Biochemist: The target is an HMA domain-containing protein from Actinomycetota, and the binder is a nanobody. Residues are numbered sequentially along each chain.
Target sequence: MNAKRQMKVGRETSEVTYIVLNMDSDHSETTVSDRLLANPGVDAVVVDLERKGVTVRGQHLDVLALRASIESVGYQAA
Starting nanobody: EVQLVESGGGQVETGGSLRLSCQASGSLSSLDIVAWFRQRPGKEREFVATIATSDGSTTYGSSVKGRFTISRDNAKSTVYLQMNSLKPEDTAVYYCYAQRYKSNSWGQGTQVTVSS

Predicted complex (target, then binder):
Amino acid sequence: MNAKRQMKVGRETSEVTYIVLNMDSDHSETTVSDRLLANPGVDAVVVDLERKGVTVRGQHLDVLALRASIESVGYQAA
Amino acid sequence: EVQLVESGGGQVETGGSLRLSCQASGSLSSLDIVAWFRQRPGKEREFVATIATSDGSTTYGSSVKGRFTISRDNAKSTVYLQMNSLKPEDTAVYYCYAQRYKSNSWGQGTQVTVSS
Repeated sequence: MNAKRQMKVGRETSEVTYIVLNMDSDHSETTVSDRLLANPGVDAVVVDLERKGVTVRGQHLDVLALRASIESVGYQAA
Repeated sequence: EVQLVESGGGQVETGGSLRLSCQASGSLSSLDIVAWFRQRPGKEREFVATIATSDGSTTYGSSVKGRFTISRDNAKSTVYLQMNSLKPEDTAVYYCYAQRYKSNSWGQGTQVTVSS
């Protein structure tokens, strides 16, 4: 049996969560999500309107570009 | 990949104005947004302004709203940042940024220095 460690060394999926203070509608959710998904490396965006959280998942995420994407559509990332 | 070239930086006194230009290598209509960012000495790069290429809508960072204006000239494939009422804290390297689906580009930056 080959060493499973080499075959099972998992890819690290990067994840970052932003608090977006002025996000309060389904339209806001779609606009923010679409802009974030346009970034290279982003695989998924999960929005929690109740907690005002936006979680971005992917690989090789550029956290500055992601924050900038949120702010570029008029929202405030904490 | 779209290439971006900034110009128009320089030194200006407090209260003065400058206009930055960002020329893109292709049509602006092939991009989704064009934006300006800046990196102040010792700080992280931060958002300044953006323009959506589809409808021309704009957004601004809170520290520049009311003083800076982003605009475009589609015929020249150029986006501008008009900077008025400049303050020493506006001193930074200003970067042009463009995004289309799964592709983004940064310019090399242009220095703006506001003296007191």
Every gain, loss or lack of change discussed here is a computed estimate, not a measurement. How would binding to the target shift if the binder took on T59I+Y101W, one substitution in CDR2 and one in CDR3?

Structural biologist: It would probably strengthen. In the starting design, T59 only grazes the target's E71, S72, V73 and G74, while Y101 rests against the target's A38. In the model, I59 now packs against V73, and W101 covers L37 as well as A38. I33 gives up its contact with the target's R35. Larger greasy side chains plausibly suit these nonpolar neighbors, though the pair can't be separated. Both substitutions carry forward into the template.

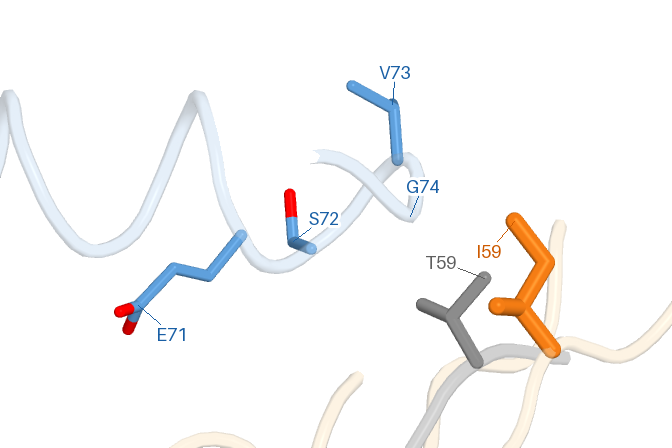
Close-up of T59I near the target's E71, S72, V73 and G74, with the old side chain in gray, the new one in orange and the target's residues in blue. Each close-up shows one of several predicted models, with close polar atoms joined by dashes; the text follows the consensus of the predictions, so the two can differ.

Biochemist: Is this binder improved by D32T+Y97N+N104W, which touches CDR1 once and CDR3 twice?

Structural biologist: It appears not; predicted binding worsens sharply. In the template, D32 forms a salt bridge with the target's R35, Y97 packs on A68 and hydrogen-bonds to S69, and N104 hydrogen-bonds to N39. With all three replaced, the model finds no dependable placement, so the new side chains' contacts can't be read. One likely factor is that threonine has no charge to offer R35, but the trio hides each member's share. The template stays as it was.

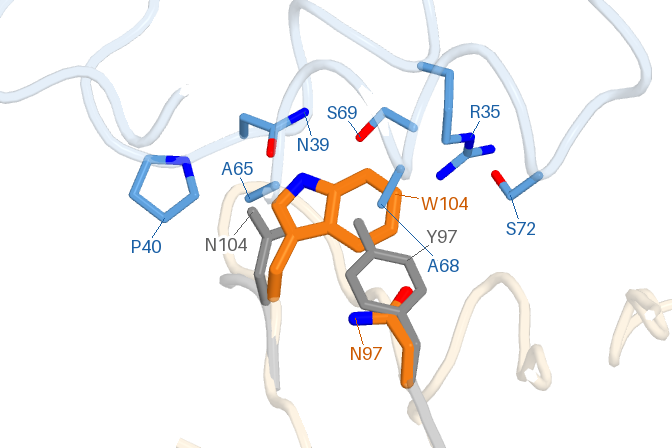
Close-up of Y97N and N104W, laid onto the earlier design's pose, with the target's R35, N39, P40, A65, A68, S69 and S72.

Biochemist: True or false: compared with the template, L31F+W101R changes binding to the target very little?

Structural biologist: False; binding is predicted to deteriorate badly. L31, in CDR1, has no steady contact with the target to lose. W101, in CDR3, lies on the target's L37 and A38, and arginine would bring a positive charge to that greasy spot. That mismatch may be the trouble, but F31 came along too, and the docked arrangement is too uncertain to show what either residue does. Neither substitution is kept.

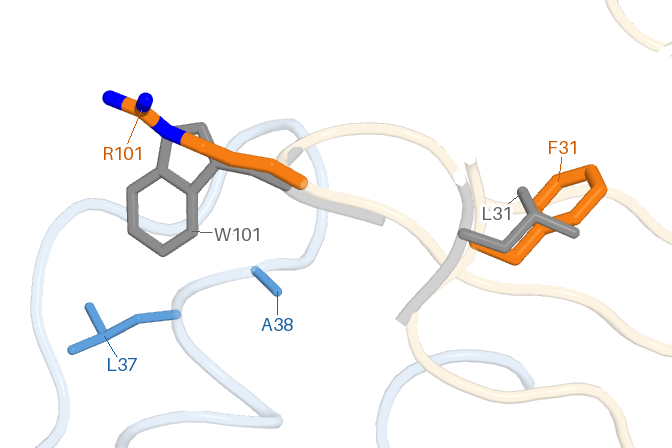
Close-up of L31F and W101R with the target's L37 and A38.

Biochemist: Is binding better after T50S+Y97L+K102M, or not?

Structural biologist: Not. It's much worse, by prediction. T50, in CDR2, packs on the target's S72 and its side chain hydrogen-bonds to that residue's backbone. Y97 touches A68 and S69. K102 reaches the backbone of L37, N39 and V42 with its side chain, while its own backbone pairs with that of A38. Methionine has no charged amine to replace lysine's hydrogen bonds, which is a plausible cause. Still, three changes arrived together and no trustworthy pose came out. The template is unchanged.

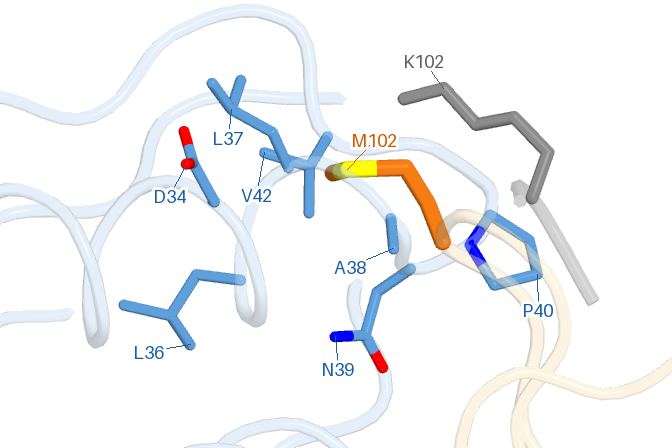
Close-up of K102M, laid onto the earlier design's pose, with the target's D34, L36, L37, A38, N39, P40 and V42.

Biochemist: How would binding to the target shift if the binder took on T50E+I59M+N104D?

Structural biologist: It would likely weaken, and by a lot. T50 sits on the target's S72, I59 on V73, and N104 hydrogen-bonds to N39. Glutamate at 50 is bulkier than threonine and brings a negative charge close to the target's own E71, so repulsion is a reasonable suspicion. The model offers no reliable interface to confirm it, and the other two substitutions may contribute. All three are dropped.

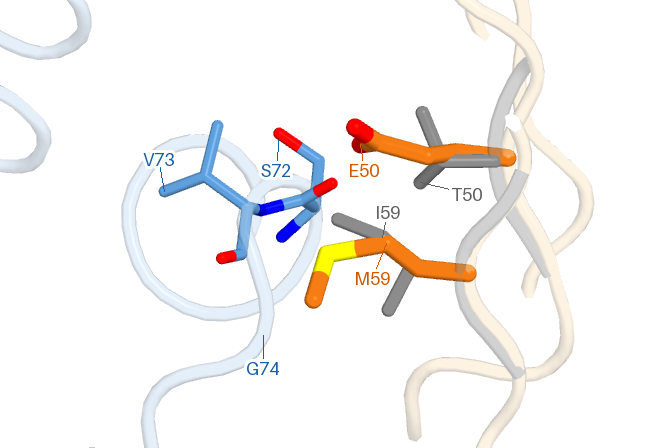
Close-up of T50E and I59M, laid onto the earlier design's pose, with the target's S72, V73 and G74.

Biochemist: Is this binder improved by Q99H+R100K+N104G, all in CDR3?

Structural biologist: It appears not; predicted binding falls steeply. Q99 hydrogen-bonds to the target's R35 and S69 and packs on A38. R100 makes only slight contact with A38, and N104 bonds to N39. Glycine has no side chain with which to keep that last bond, which may matter. The group can't be untangled, though, and the binder's position is no longer predicted with confidence. The template keeps Q99, R100 and N104.

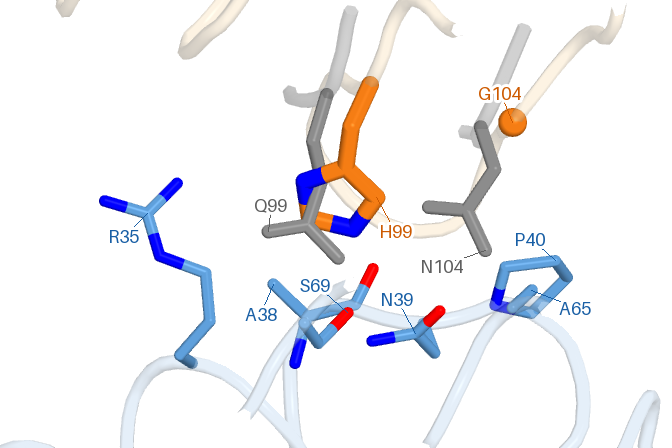
Close-up of Q99H and N104G with the target's R35, A38, N39, P40, A65 and S69.

Biochemist: True or false: compared with the template, Q99E+R100G+S103T changes binding to the target very little?

Structural biologist: False; binding is predicted to improve. E99 exchanges Q99's hydrogen bonds with R35 for a salt bridge, keeps a bond to S69 and adds one to N39. G100 and T103 touch the target as lightly as their predecessors did. Nearby, D32 now packs on R35 and Y97 bonds to the backbone of A65, while W101 leaves L37 but stays on A38. A negative charge facing R35 may help, although the trio shares the credit. All three join the template.

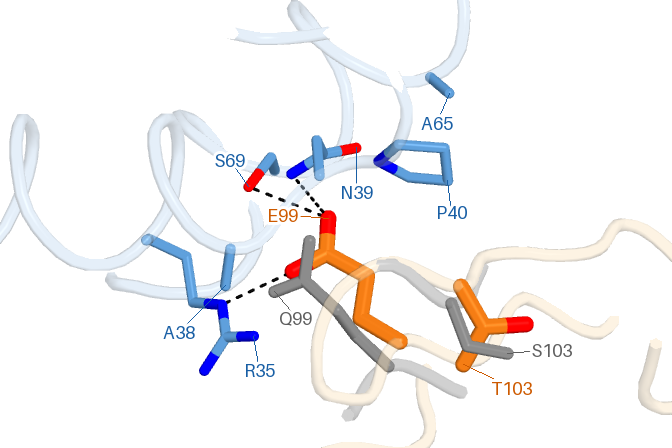
Close-up of Q99E and S103T with the target's R35, A38, N39, P40, A65 and S69.

Biochemist: Is binding better after E99K+W101L, or not?

Structural biologist: Not. It's far worse in the prediction. E99 holds the target's R35 through a salt bridge, and W101 packs on A38. Lysine would set a positive charge against the positive R35, so repulsion is a likely contributor. Leucine at 101 may add to the damage, and without a settled pose the two can't be told apart. The template retains E99 and W101.

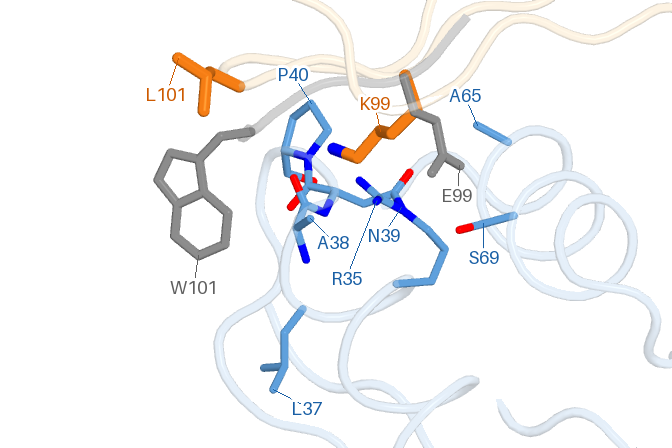
Close-up of E99K and W101L, laid onto the earlier design's pose, with the target's R35, L37, A38, N39, P40, A65 and S69.

Biochemist: How would binding to the target shift if the binder took on E99H+K102M?

Structural biologist: It would likely weaken severely. E99 bonds to the target's R35, N39 and S69, and K102 spans the backbone of L37, N39 and V42. Methionine again lacks the amine for those bonds, which could explain much of the loss, but histidine also gives up glutamate's negative charge. The model can't place this version firmly, so the blame stays divided. Neither change is carried on.

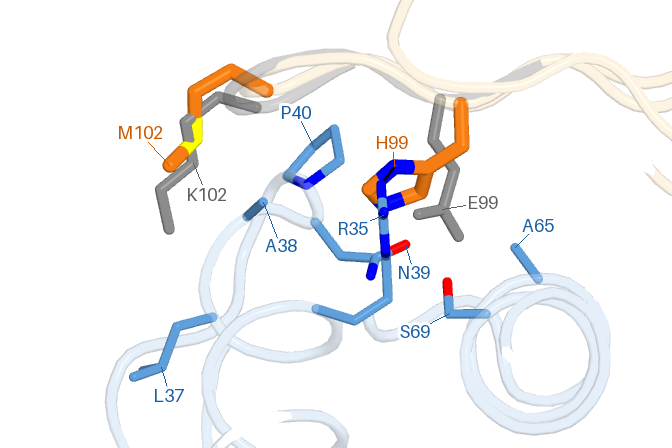
Close-up of E99H and K102M with the target's R35, L37, A38, N39, P40, A65 and S69.

Biochemist: Is this binder improved by A35I+G100D+K102Y?

Structural biologist: It appears not; binding is predicted to worsen greatly. A35, in CDR1, brushes the target's S72, and G100 grazes R35 and A38. K102 has the most to lose, namely its hydrogen bonds to the backbone of L37, N39 and V42. Tyrosine is polar but has no long, charged amine, so it may be a poor stand-in. With no convincing pose and three changes at once, that remains a suspicion. The template stands.

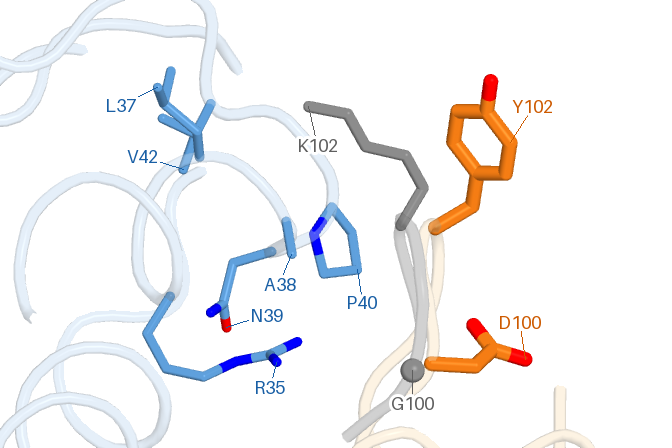
Close-up of G100D and K102Y, laid onto the earlier design's pose, with the target's R35, L37, A38, N39, P40 and V42.

Biochemist: True or false: compared with the template, T103P alone changes binding to the target very little?

Structural biologist: False; binding is predicted to deteriorate drastically. T103 makes only light contact with the target's A38 and P40, so lost contacts don't account for the size of the drop. Proline is rigid and may stop CDR3 from adopting the shape it needs. No dependable complex is predicted, but here a single substitution is responsible. T103 stays.

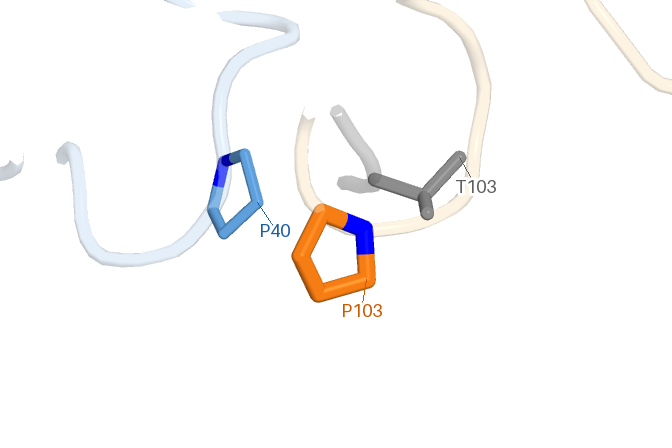
Close-up of T103P, laid onto the earlier design's pose, with the target's P40.

Biochemist: Is binding better after G100R, or not? This puts back the starting residue at that position.

Structural biologist: Not. It's worse, by prediction, though the binder still docks. G100 lightly touches the target's R35 and A38, whereas R100 grazes only A38. Around it, Y97 loses its bond to the backbone of A65, and E99 loses its bond to N39. A long side chain may crowd this part of the loop. Glycine remains in the template.

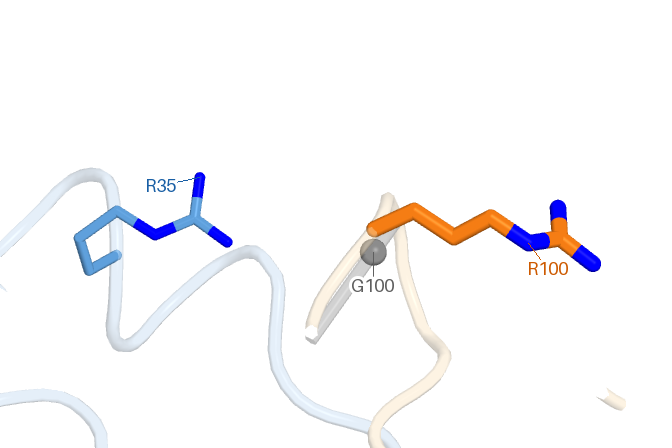
Close-up of G100R with the target's R35.

Biochemist: How would binding to the target shift if the binder took on G100Y instead?

Structural biologist: It would likely weaken dramatically. Glycine's faint contact with the target's R35 and A38 gives way to a bulky ring, and the model no longer settles on an interface. Size is again the simplest explanation, since tyrosine carries no charge. G100 is kept.

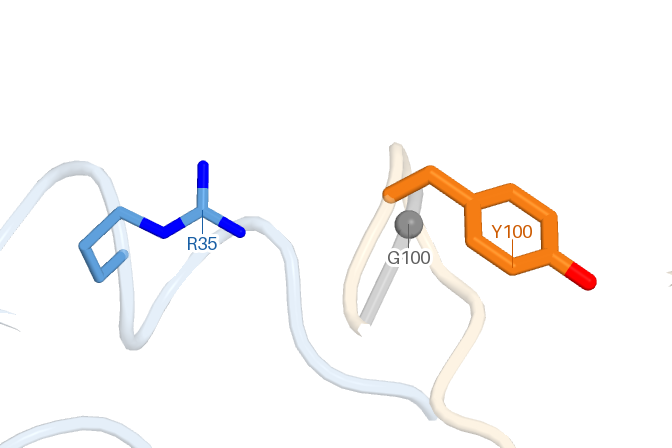
Close-up of G100Y with the target's R35.

Biochemist: Is this binder improved by T50S on its own?

Structural biologist: It appears so, by prediction. S50 keeps both of T50's interactions with the target's S72, the packing and the side chain's bond to the backbone. The differences are next door: I33 now packs on R35 and S72, and E99 packs on R35 while losing its bond to N39. Serine is smaller by one methyl group, which may let neighbors sit closer. T50S was also in the failed trio with Y97L and K102M, so suspicion there shifts toward those two, though the template was different then. S50 enters the template.

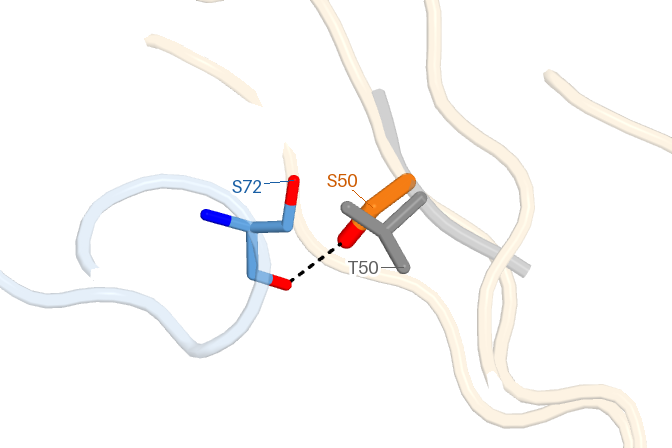
Close-up of T50S with the target's S72.

Biochemist: True or false: compared with the template, E99A+W101A changes binding to the target very little?

Structural biologist: True, as far as the prediction goes. That is surprising, because A99 loses the salt bridge with the target's R35 and the bond to S69, and A101 merely grazes A38. D32 and I33 also stop packing on R35, and K102 loses its bond to N39. In partial exchange, Y97 packs on S69 and bonds to its backbone, and the backbone of G100 bonds to R35. Those gains may compensate, but the contacts don't settle it. With no gain, the template keeps E99 and W101.

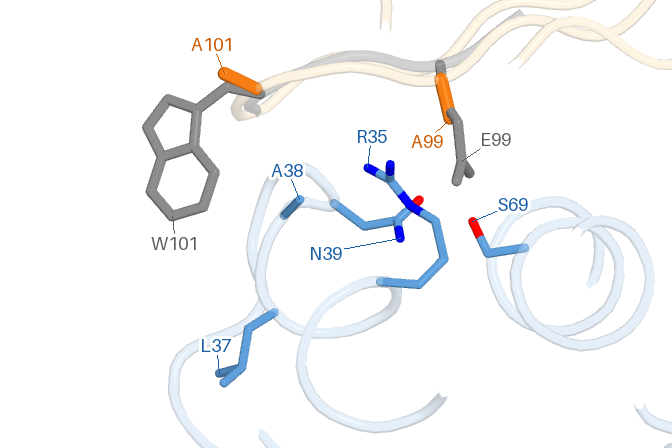
Close-up of E99A and W101A with the target's R35, L37, A38, N39 and S69.

Biochemist: Is binding better after S50T+W101L+T103S, or not?

Structural biologist: Not. It's far worse, by prediction. T50 makes the same contacts with the target's S72 as S50, and S103 is as lightly placed as T103. L101 only skims A38, where W101 packs. I33 loses R35 and S72, and W106, in the framework, loses L64. Leucine's smaller, non-aromatic surface may be part of the reason, but the three changes can't be separated. The template is unchanged.

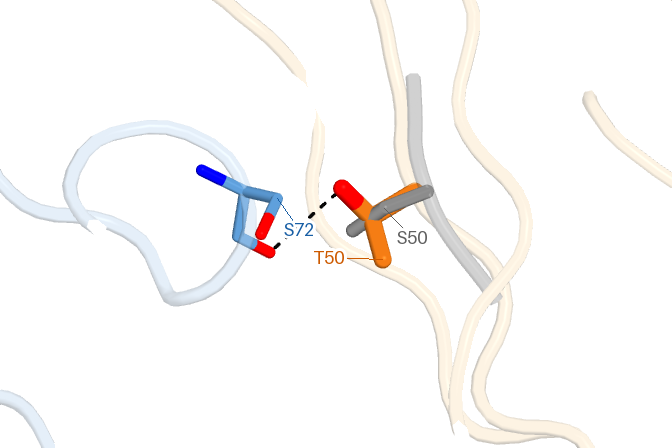
Close-up of S50T with the target's S72.

Biochemist: Which design does that leave as the best, and how does it compare with the start?

Structural biologist: The template with S50, I59, E99, G100, W101 and T103, which is predicted to bind far better than the starting nanobody.
Best design: EVQLVESGGGQVETGGSLRLSCQASGSLSSLDIVAWFRQRPGKEREFVASIATSDGSTIYGSSVKGRFTISRDNAKSTVYLQMNSLKPEDTAVYYCYAEGWKTNSWGQGTQVTVSS

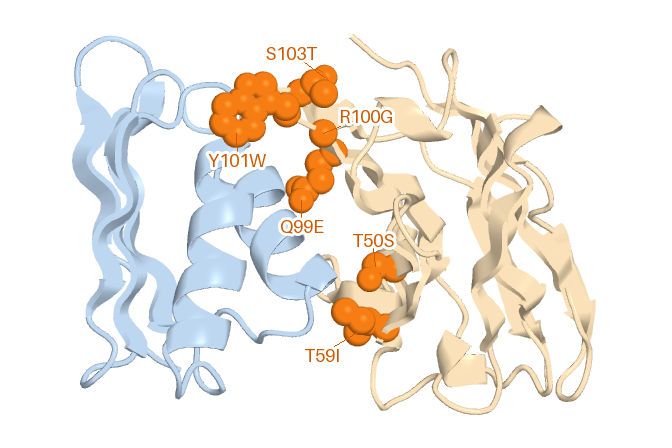
The whole final complex, with the target in pale blue, the binder in pale orange, and the side chains that differ from the start as orange spheres.

Biochemist: So what does this target want from a binder?

Structural biologist: The predictions favor a small hydroxyl side chain at 50, against the target's S72. Serine beats threonine there when tested alone, and glutamate appears only in a failed group. At 59, a greasy side chain such as isoleucine suits V73, though its gain came alongside Y101W.

In CDR3, keep glycine at 100, since arginine and tyrosine each hurt on their own, and avoid proline at 103. Lysine at 102 looks valuable for its bonds to the backbone of L37, N39 and V42. Methionine and tyrosine fail there, though always in company. The same caution applies to Y97, which meets A65 and A68, and to N104, which meets N39 and P40: every group that replaced either one failed.

The target's R35 invites negative charge, which D32 and E99 supply. Lysine at 99 is a poor bet, yet E99 isn't proven essential, because the double alanine change was neutral. That result also clouds position 101. Tryptophan packs well on A38, and the groups containing arginine or leucine there failed, but alanine was tolerated alongside A99. Testing E99A and W101A separately would show whether either residue matters by itself.